# A minibinder against a transposase IS4-like domain

The surface this binder covers is built around an exposed β-strand edge, rich in glutamate, with helices to one side and short strands and loops nearby. It belongs to a transposase IS4-like domain-containing protein from Actinomycetes. All structures and binding outcomes here are computed predictions, and none comes from an assay.

Target sequence: MLVIADRGFYRFRLWADAAATGADLLFRMSAGPELPVVEPLPDGSYLSFLLDPRVRGRRSNQKHRGSAVLEEPSGPTVRVIEYEVTNRDGSGDLFCLITTILDPTDAAAAELADAYNQRWGATRSRTGLSS

Starting 89-residue minibinder: MITYEFFELEIDPEGNYGVERKIKVIATEEDENGKIYRAEMDAYQSKDIIFFTSPIYEDPNADYPSSPLKIKRRMRLAAIEYFKELEKQ

Predicted structure:
Amino acid sequence: MLVIADRGFYRFRLWADAAATGADLLFRMSAGPELPVVEPLPDGSYLSFLLDPRVRGRRSNQKHRGSAVLEEPSGPTVRVIEYEVTNRDGSGDLFCLITTILDPTDAAAAELADAYNQRWGATRSRTGLSS
Amino acid sequence: MITYEFFELEIDPEGNYGVERKIKVIATEEDENGKIYRAEMDAYQSKDIIFFTSPIYEDPNADYPSSPLKIKRRMRLAAIEYFKELEKQ
């Protein structure tokens, strides 16, 4: 089952709980910090991770103490599909999707972008999204 | 001023996932003191969709003259323009 969520629904705990059910997830991220590129994939997506709040907290404490060495940032692996659909006039909307579907052979970036766009769609979205 | 270099990358004919073109974009920016800053980004074209990685900064701790959001936006626009130019040929 693919759970598709619009911008604003992402929270670390929500993601972790939903992923633990075995559901496949596809969430749109809000504008914000860049996700690190752990590994580019051949279909235009890339592997990344979601910073675990507990790791973030430990790193914050290490910085406050003036530690010379910080724990590496880490968290659950995600696949990122960042894309723009070009309009004829050169304008377009930027999308950043994260998913638990890590292998492009299970679902290519273009397939996931199409699935998301059909639910909330960039082109003719008003007519295509009235489901 | 940000300048760009583009490098076309090979696509696996059997593992391309509908990707038609793949490039690496290198952005170079010079600050008022002449110091040079670089970032790189991959971009992929599949029909009317262009996919991007996030920029990877040569020195992620440096104070780049342009904000990360500006660099990312400018590199994406540069890639889009490059792909449009290829289609004219």
């Amino acid at each position: 089952m693919l759970v598709i969520a619009d911008r604003g629904f992402y929270r670390f705990r929500l993601w972790a709980d939903a992923a633990a059910t075995g559901a496949d997830l596809l969430f749109r991220m809000s504008a914000g910090p860049e996700l690190p590129v752990v590994e580019p994939l051949p279909d235009g997506s890339y592997l990344s991770f979601l910073l675990d709040p507990r790791v973030r907290g430990r790193r914050s404490n290490q910085k406050h103490r003036g530690s010379a060495v910080l724990e590496e940032p880490s968290g659950p692996t995600v696949r990122v599909i960042e894309y723009e659909v070009t309009n004829r006039d050169g304008s377009g909307d930027l999308f950043c999707l994260i998913t638990t579907i890590l292998d492009p052979t299970d679902a290519a970036a273009a397939e996931l972008a199409d699935a998301y766009n059909q639910r909330w769609g960039a082109t003719r979205s008003r007519t295509g999204l009235s489901s | 001023m940000i300048t760009y270099e583009f490098f076309e990358l090979e696509i696996d004919p059997e593992g391309n996932y509908g990707v038609e073109r793949k490039i690496k974009v290198i952005a170079t920016e010079e600050d008022e003191n002449g110091k040079i800053y670089r970032a790189e980004m991959d971009a992929y074209q599949s029909k009317d969709i262009i996919f991007f990685t996030s920029p990877i900064y040569e020195d992620p701790n440096a104070d780049y003259p342009s904000s990360p959001l500006k660099i990312k936006r400018r590199m994406r626009l540069a890639a889009i323009e490059y792909f449009k130019e290829l289609e004219k040929q």

Each trial makes substitutions in the incumbent, the best binder so far, and is compared with it.

## The strand pairing and neighbouring loops

Trial 1. How do p.Ile50Thr and p.Ser54Gln fare? Binder Ile50, in strand 4, pairs its backbone with target Glu84, while loop residue Ser54 hydrogen-bonds to target Tyr46.

Prediction: The design ranks better and becomes the incumbent. Thr50 preserves the pairing. Gln54 lies against target Val37 and Tyr46 and hydrogen-bonds to Tyr46 and Glu82. Its longer reach may help, although neither substitution is tested alone.

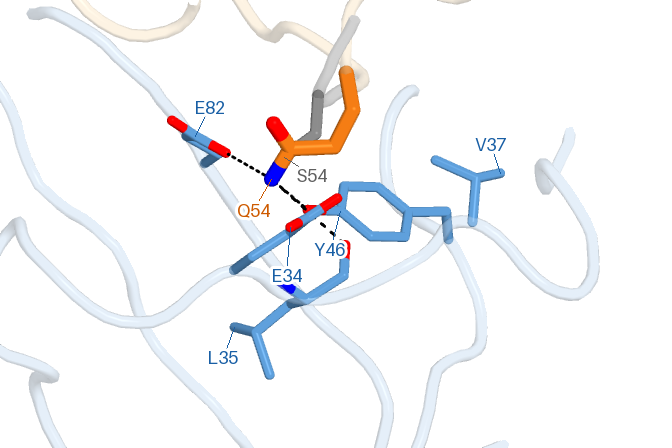
p.Ser54Gln near target Val37, Tyr46 and Glu82, with the old side chain gray, the new one orange and target residues blue. Only one of the repeated predictions is pictured each time, with dashes for its possible hydrogen bonds; only those that persist from model to model count as bonds in the text.

Trial 2. What follows from p.Thr50His with p.Gln54Val? Binder Thr50 pairs with target Glu84, and Gln54 reaches Val37, Tyr46 and Glu82.

Prediction: This pair scores far below the incumbent, which stays. His50 keeps the backbone bond, but Val54 touches only target Val37, and binder Tyr17 and Phe52 lose some packing. A branched, nonpolar side chain may suit this partly polar spot poorly, though the histidine could equally be responsible.

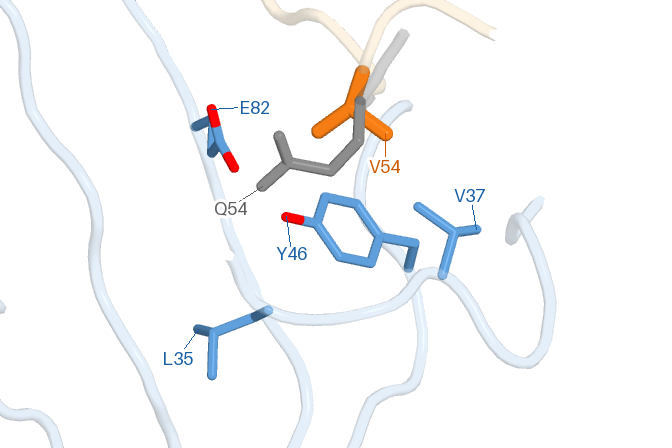
p.Gln54Val beside target Leu35, Val37, Tyr46 and Glu82.

Trial 3. What about p.Val19Arg and p.Ile49Leu? Binder Val19, in a loop, rests on target Asp43, and Ile49, in strand 4, rests on target Tyr83.

Prediction: The variant ranks far worse and is dropped. Arginine beside an aspartate might seem attractive, but the binder can no longer be placed reliably, so there are no contacts to show which substitution does the harm.

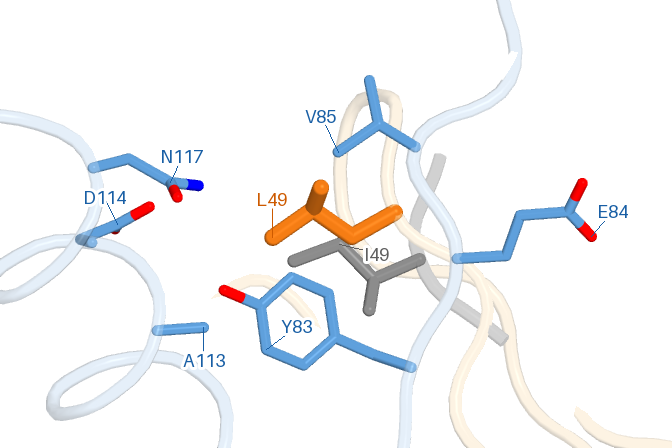
p.Ile49Leu with target Tyr83, Val85, Ala113 and Asp114.

## The binder's third and fourth strands

Trial 4. Does p.Gln45Lys matter? Binder Gln45 sits in strand 3 and makes no lasting contact with the target.

Prediction: The ranking hardly moves, and the incumbent stays. Lys45 also stays clear of the target, so its charge probably has nothing to act on.

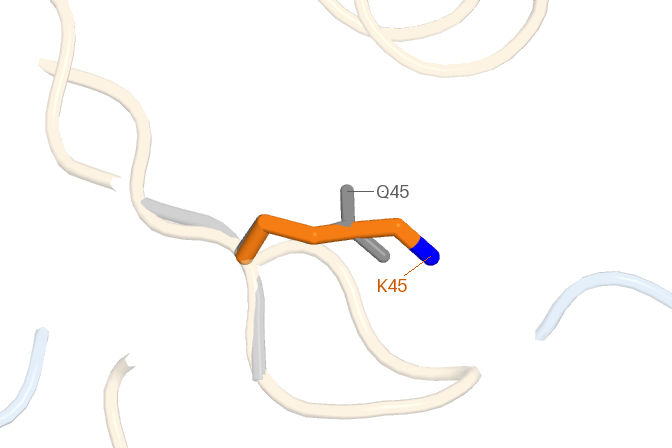
p.Gln45Lys, with no target residue near enough to draw.

Trial 5. How does the binder take p.Phe51Trp and p.Arg76Phe? Its Phe51, in strand 4, nestles among target Gly44, Ile81, Tyr83, Ala109 and Ala110. Arg76, in its helix, leans on target Leu94.

Prediction: The result scores far below the incumbent and is discarded. No dependable binding arrangement emerges. Tryptophan may overfill the pocket, or removing a positive charge near the target's glutamates may hurt; the trial cannot separate these.

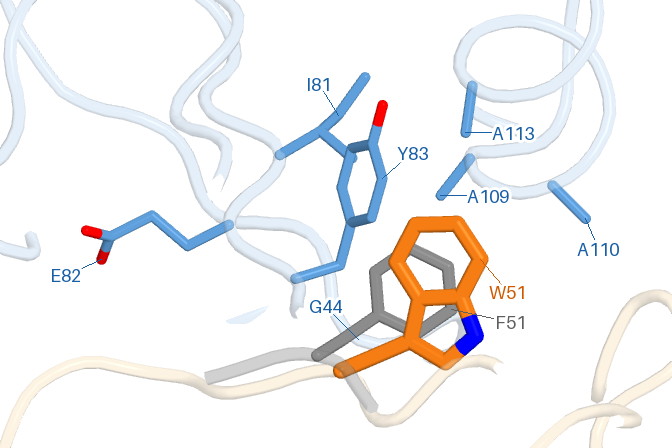
p.Phe51Trp among target Gly44, Ile81, Tyr83, Ala109 and Ala110.

Trial 6. What does p.Asp42Phe do? Binder Asp42, in strand 3, has no consistent partner on the target.

Prediction: It ranks better, and Phe42 is carried forward. The ring settles on target Pro40. Binder Tyr44 gains a hydrogen bond to the target's Leu41 backbone, and Ile56 takes over Val37 from Gln54, which also loses its hydrogen bond to Tyr46. Aromatic rings stack well on proline, so the likely benefit is a wider nonpolar interface.

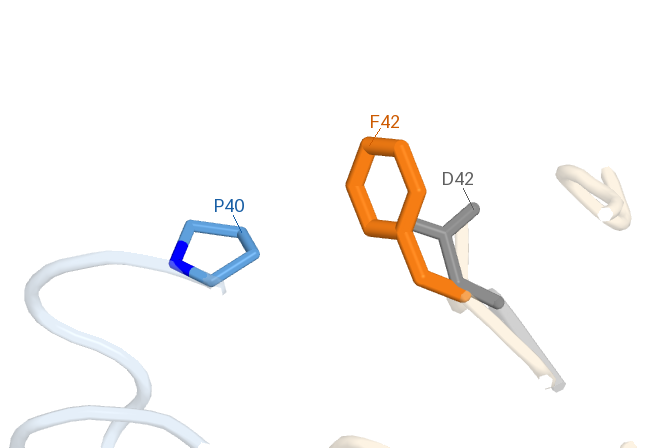
p.Asp42Phe next to target Pro40.

Trial 7. And p.Phe51Asn on its own? The binder's Phe51 fills the space bounded by target Gly44, Ile81, Tyr83, Ala109 and Ala110.

Prediction: The design ranks far worse, so Phe51 stays. Of those partners Asn51 retains only Gly44, and a new contact between binder Ile49 and target Ala110 does not compensate. A small polar amide presumably leaves this hydrophobic pocket underfilled.

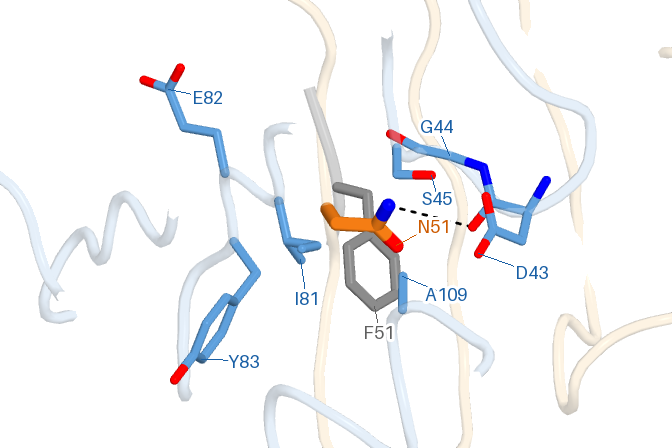
p.Phe51Asn with target Gly44, Ile81, Tyr83 and Ala109.

## The target's helical flank and adjoining strands

Trial 8. Where do p.Gly15Lys and p.Ile49Tyr lead? Binder Gly15, in a loop, just grazes target Pro42, and Ile49 lies on target Tyr83.

Prediction: The pair scores above the incumbent and replaces it. Tyr49 spans the target's strand and helix, contacting Tyr83, Val85, Ala110, Ala113 and Asp114. It hydrogen-bonds to Asp114 and Asn117, and a backbone hydrogen bond links it with Thr86. Lys15 only brushes target Thr105, so the tyrosine is the likelier contributor, though it is not isolated here.

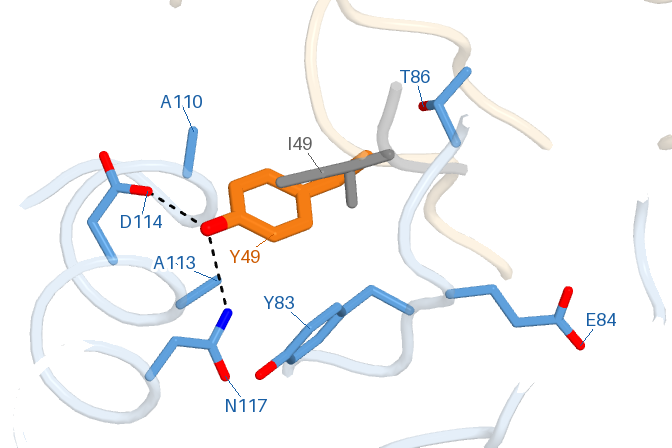
p.Ile49Tyr beside target Tyr83, Ala110, Ala113, Asp114 and Asn117.

Trial 9. What comes of p.Tyr44Leu and p.Gln54Glu? Binder Tyr44, in strand 3, hydrogen-bonds to the target's Leu41 backbone and covers Pro42 and Gly44. Binder Gln54 rests on target Tyr46.

Prediction: The design ranks about level and is not adopted. Leu44 touches only target Gly44, while Glu54 meets Leu35 and brings its negative charge near Glu34 and Glu82. These contacts look poorer and do not explain the tie.

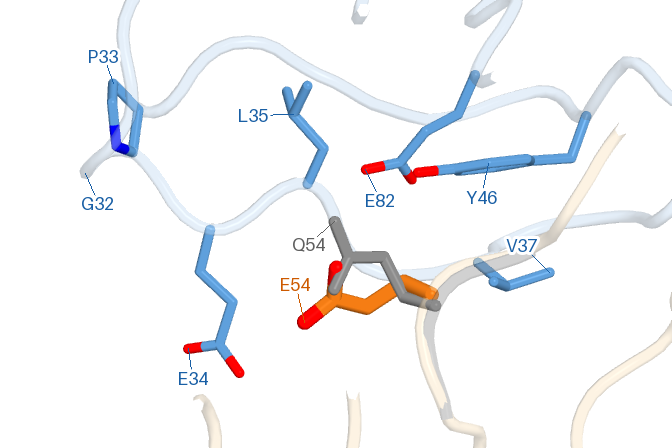
p.Gln54Glu near target Glu34, Leu35, Tyr46 and Glu82.

Trial 10. How do p.Tyr49Asn and p.Thr50Gly compare? Binder Tyr49 bridges target Tyr83 and the helix around Ala113, and Thr50 pairs with target Glu84.

Prediction: They score far below the incumbent and are rejected. Neither new residue holds on to the target, and binder Asp48 loses its backbone pairing with Thr86. Asparagine offers little nonpolar surface and glycine tends to destabilize strands, so either could loosen this end of the pairing.

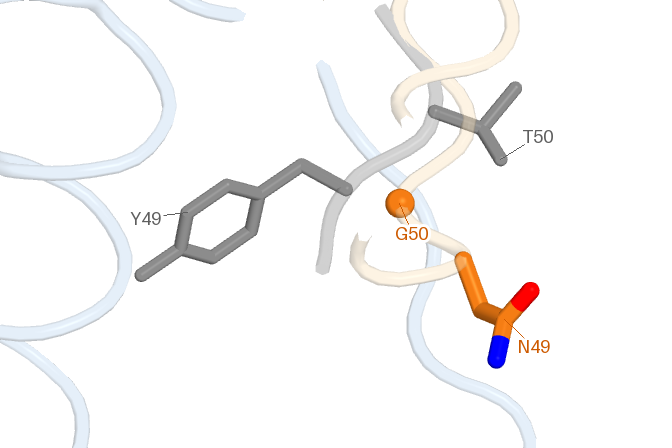
p.Tyr49Asn and p.Thr50Gly, with the earlier binder superposed on the new pose and no target residue near enough to draw.

Trial 11. What happens with p.Lys15Gln and p.Tyr49Phe? Binder Lys15 skims target Thr105, while Tyr49 packs between strand and helix and hydrogen-bonds to target Asp114 and Asn117.

Prediction: The ranking is essentially unchanged, and the incumbent remains. Gln15 is just as peripheral. Phe49 gives up those hydrogen bonds and the Val85 contact but still covers target Tyr83, Ala110, Ala113 and Asp114, suggesting that the ring matters more than the hydroxyl.

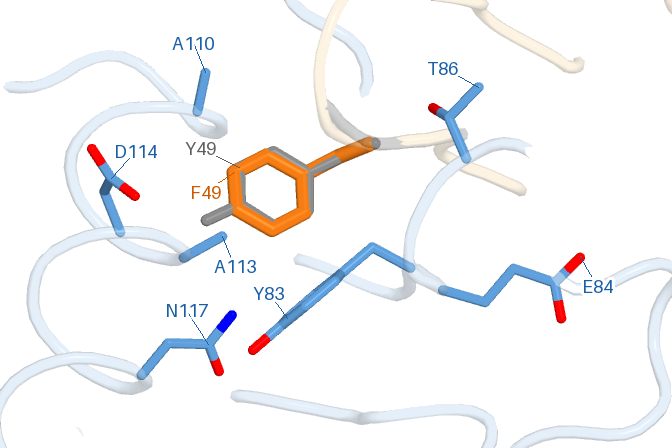
p.Tyr49Phe with target Tyr83, Ala110, Ala113, Asp114 and Asn117.

## The rim and the glutamate face

Trial 12. What is the effect of p.Phe42Trp? The binder's Phe42 lies on target Pro40.

Prediction: It scores level with the incumbent, so Phe42 is kept. Trp42 covers the same proline, and binder Tyr44 picks up packing against target Leu41 and Asp43. Either ring seems sufficient for this small patch.

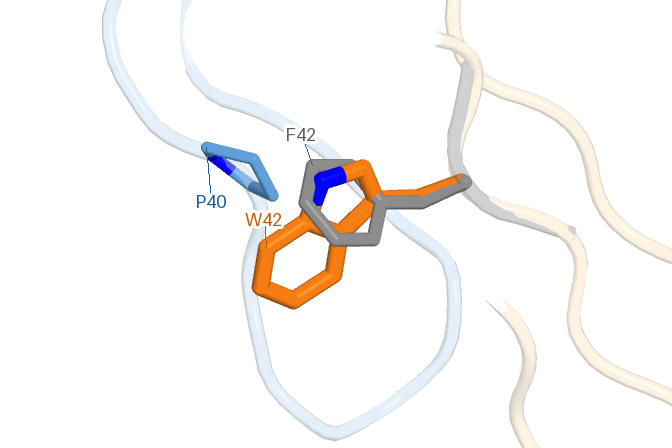
p.Phe42Trp against target Pro40.

Trial 13. How do p.Phe52Arg and p.Lys84Arg turn out? Binder Phe52, in strand 4, pairs its backbone with target Glu82 and lies over Glu84 and Leu94. Binder Lys84, in the helix, only grazes target Asp89 and Gly90.

Prediction: The variant ranks about the same and is set aside. Arg52 keeps the backbone bond and trades packing for a salt bridge to target Glu84, while binder Arg84 stays marginal. Exposed salt bridges often add little, since water competes for both charges.

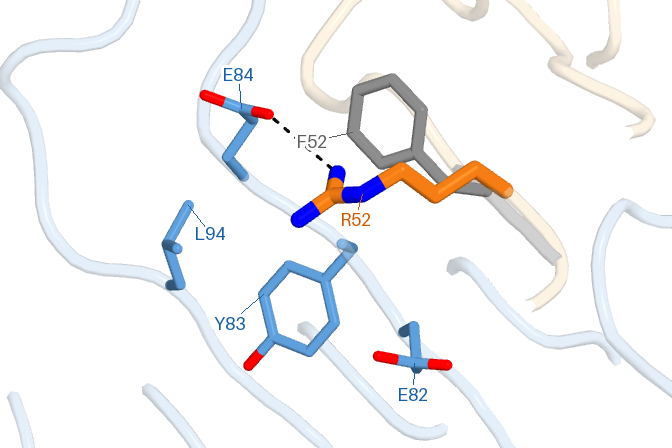
p.Phe52Arg near target Glu82, Glu84 and Leu94.

Trial 14. What about p.Phe52Leu alone? Binder Phe52 offers a backbone bond to target Glu82 and a ring over Glu84 and Leu94.

Prediction: Little changes in the ranking, and the incumbent holds. Leu52 loses the packing but keeps the bond. Since phenylalanine, arginine and leucine all serve, this position probably contributes mainly through its backbone.

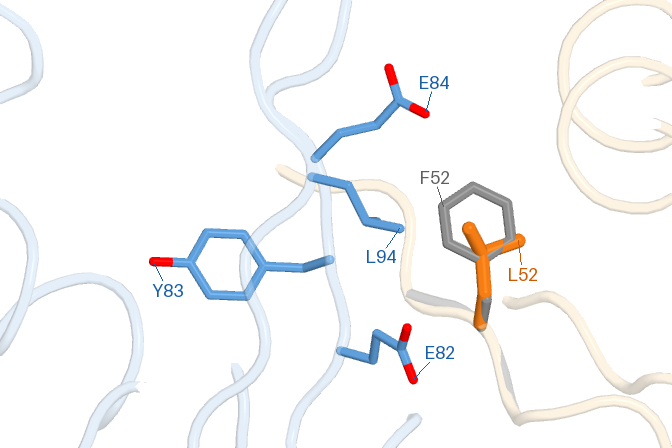
p.Phe52Leu beside target Glu82, Glu84 and Leu94.

## The two sides of the strand pairing

Trial 15. What do p.Ser46Ala and p.Tyr49Lys bring? Binder Ser46, in a loop, lightly touches target Thr86, and Tyr49 sits between target Tyr83 and the helix carrying Asp114.

Prediction: The design ranks far worse and is abandoned. Neither new residue keeps a stable contact, and the binder slips: its Phe51 now pairs with target Glu84, and Phe42 leaves Pro40. Even with Asp114 nearby, lysine seems a poor stand-in for a ring, although Ala46 may share the blame.

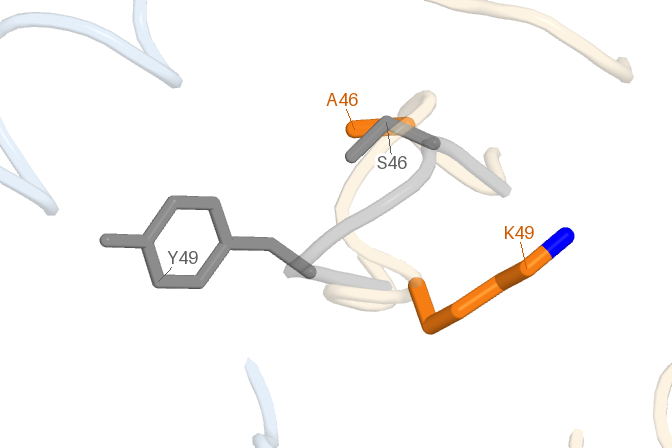
p.Tyr49Lys and p.Ser46Ala, with the earlier binder overlaid on the new pose and no target residue near enough to draw.

Trial 16. How does p.Tyr49Phe do by itself? Besides its packing, binder Tyr49 hydrogen-bonds to target Asp114 and Asn117.

Prediction: It scores on a par with the incumbent, and Tyr49 stays. Phe49 retains the packing, including target Val85, and the backbone bond with Thr86. With the substitution isolated, the hydroxyl appears dispensable.

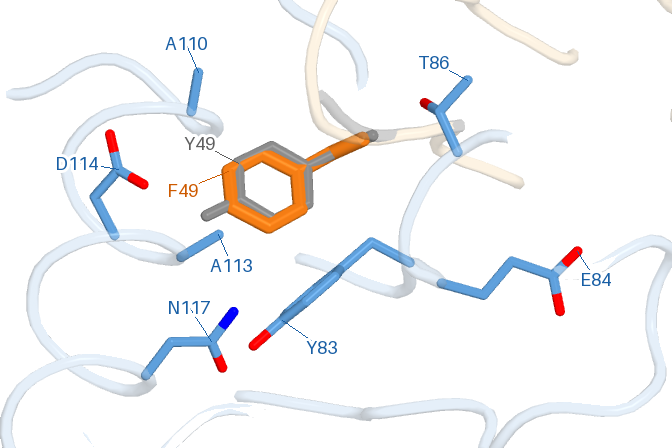
p.Tyr49Phe among target Tyr83, Thr86, Ala113, Asp114 and Asn117.

Trial 17. What does p.Tyr44Phe change? Binder Tyr44 hydrogen-bonds to the target's Leu41 backbone and rests on Pro42 and Gly44.

Prediction: The design ranks about the same, leaving the incumbent in place. Like leucine earlier, Phe44 contacts only target Gly44, so the tyrosine's extra interactions probably count for little.

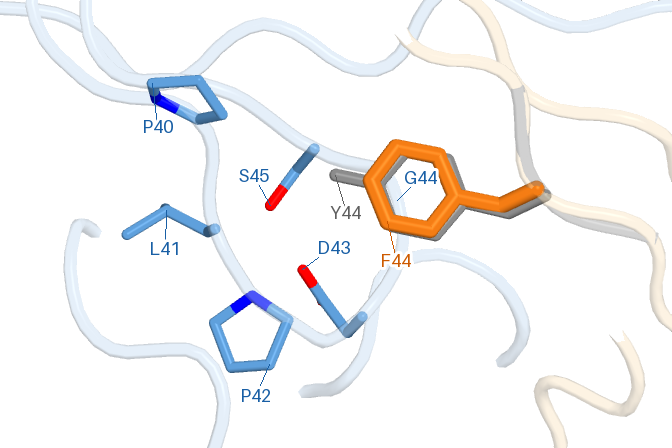
p.Tyr44Phe alongside target Leu41, Pro42 and Gly44.

## The whole interface

The best design comes from trial 8 and carries p.Gly15Lys, p.Asp42Phe, p.Ile49Tyr, p.Ile50Thr and p.Ser54Gln. It ranks far better than the starting binder, and its interface is predicted with confidence.

Final sequence: MITYEFFELEIDPEKNYGVERKIKVIATEEDENGKIYRAEMFAYQSKDYTFFTQPIYEDPNADYPSSPLKIKRRMRLAAIEYFKELEKQ

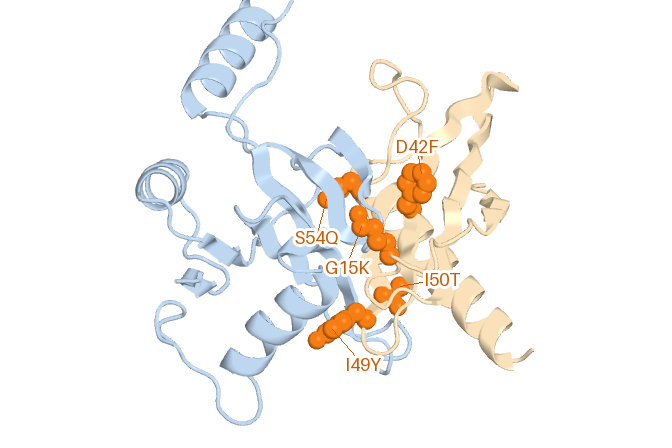
The final complex, with the target pale blue, the binder pale orange and side chains that differ from the start as orange spheres.

The predictions favor a binder that extends the target's sheet, with the backbones of binder residues 48, 50 and 52 paired to target Thr86, Glu84 and Glu82. Between these, two rings appear to anchor the interface. Binder position 51 suits phenylalanine, in the pocket by target Ile81, Tyr83 and Ala109. Position 49 suits tyrosine or phenylalanine, lying between target Tyr83 and the helix. At the rim, phenylalanine or tryptophan at binder position 42 covers target Pro40.

Binder positions 15, 44, 45 and 52 accept the alternatives tried, and position 54 accommodates polar side chains. Binder Tyr17 against target Pro104 and Thr105, and Lys72 against target Glu82, belong to the modelled interface but are never varied.

The clearest thing to avoid is a small polar residue such as asparagine at binder position 51. The predictions also disfavor Asn49 with Gly50, Lys49 with Ala46, Leu49 with Arg19, His50 with Val54, and Trp51 with Phe76, although these binder substitutions are judged only as pairs.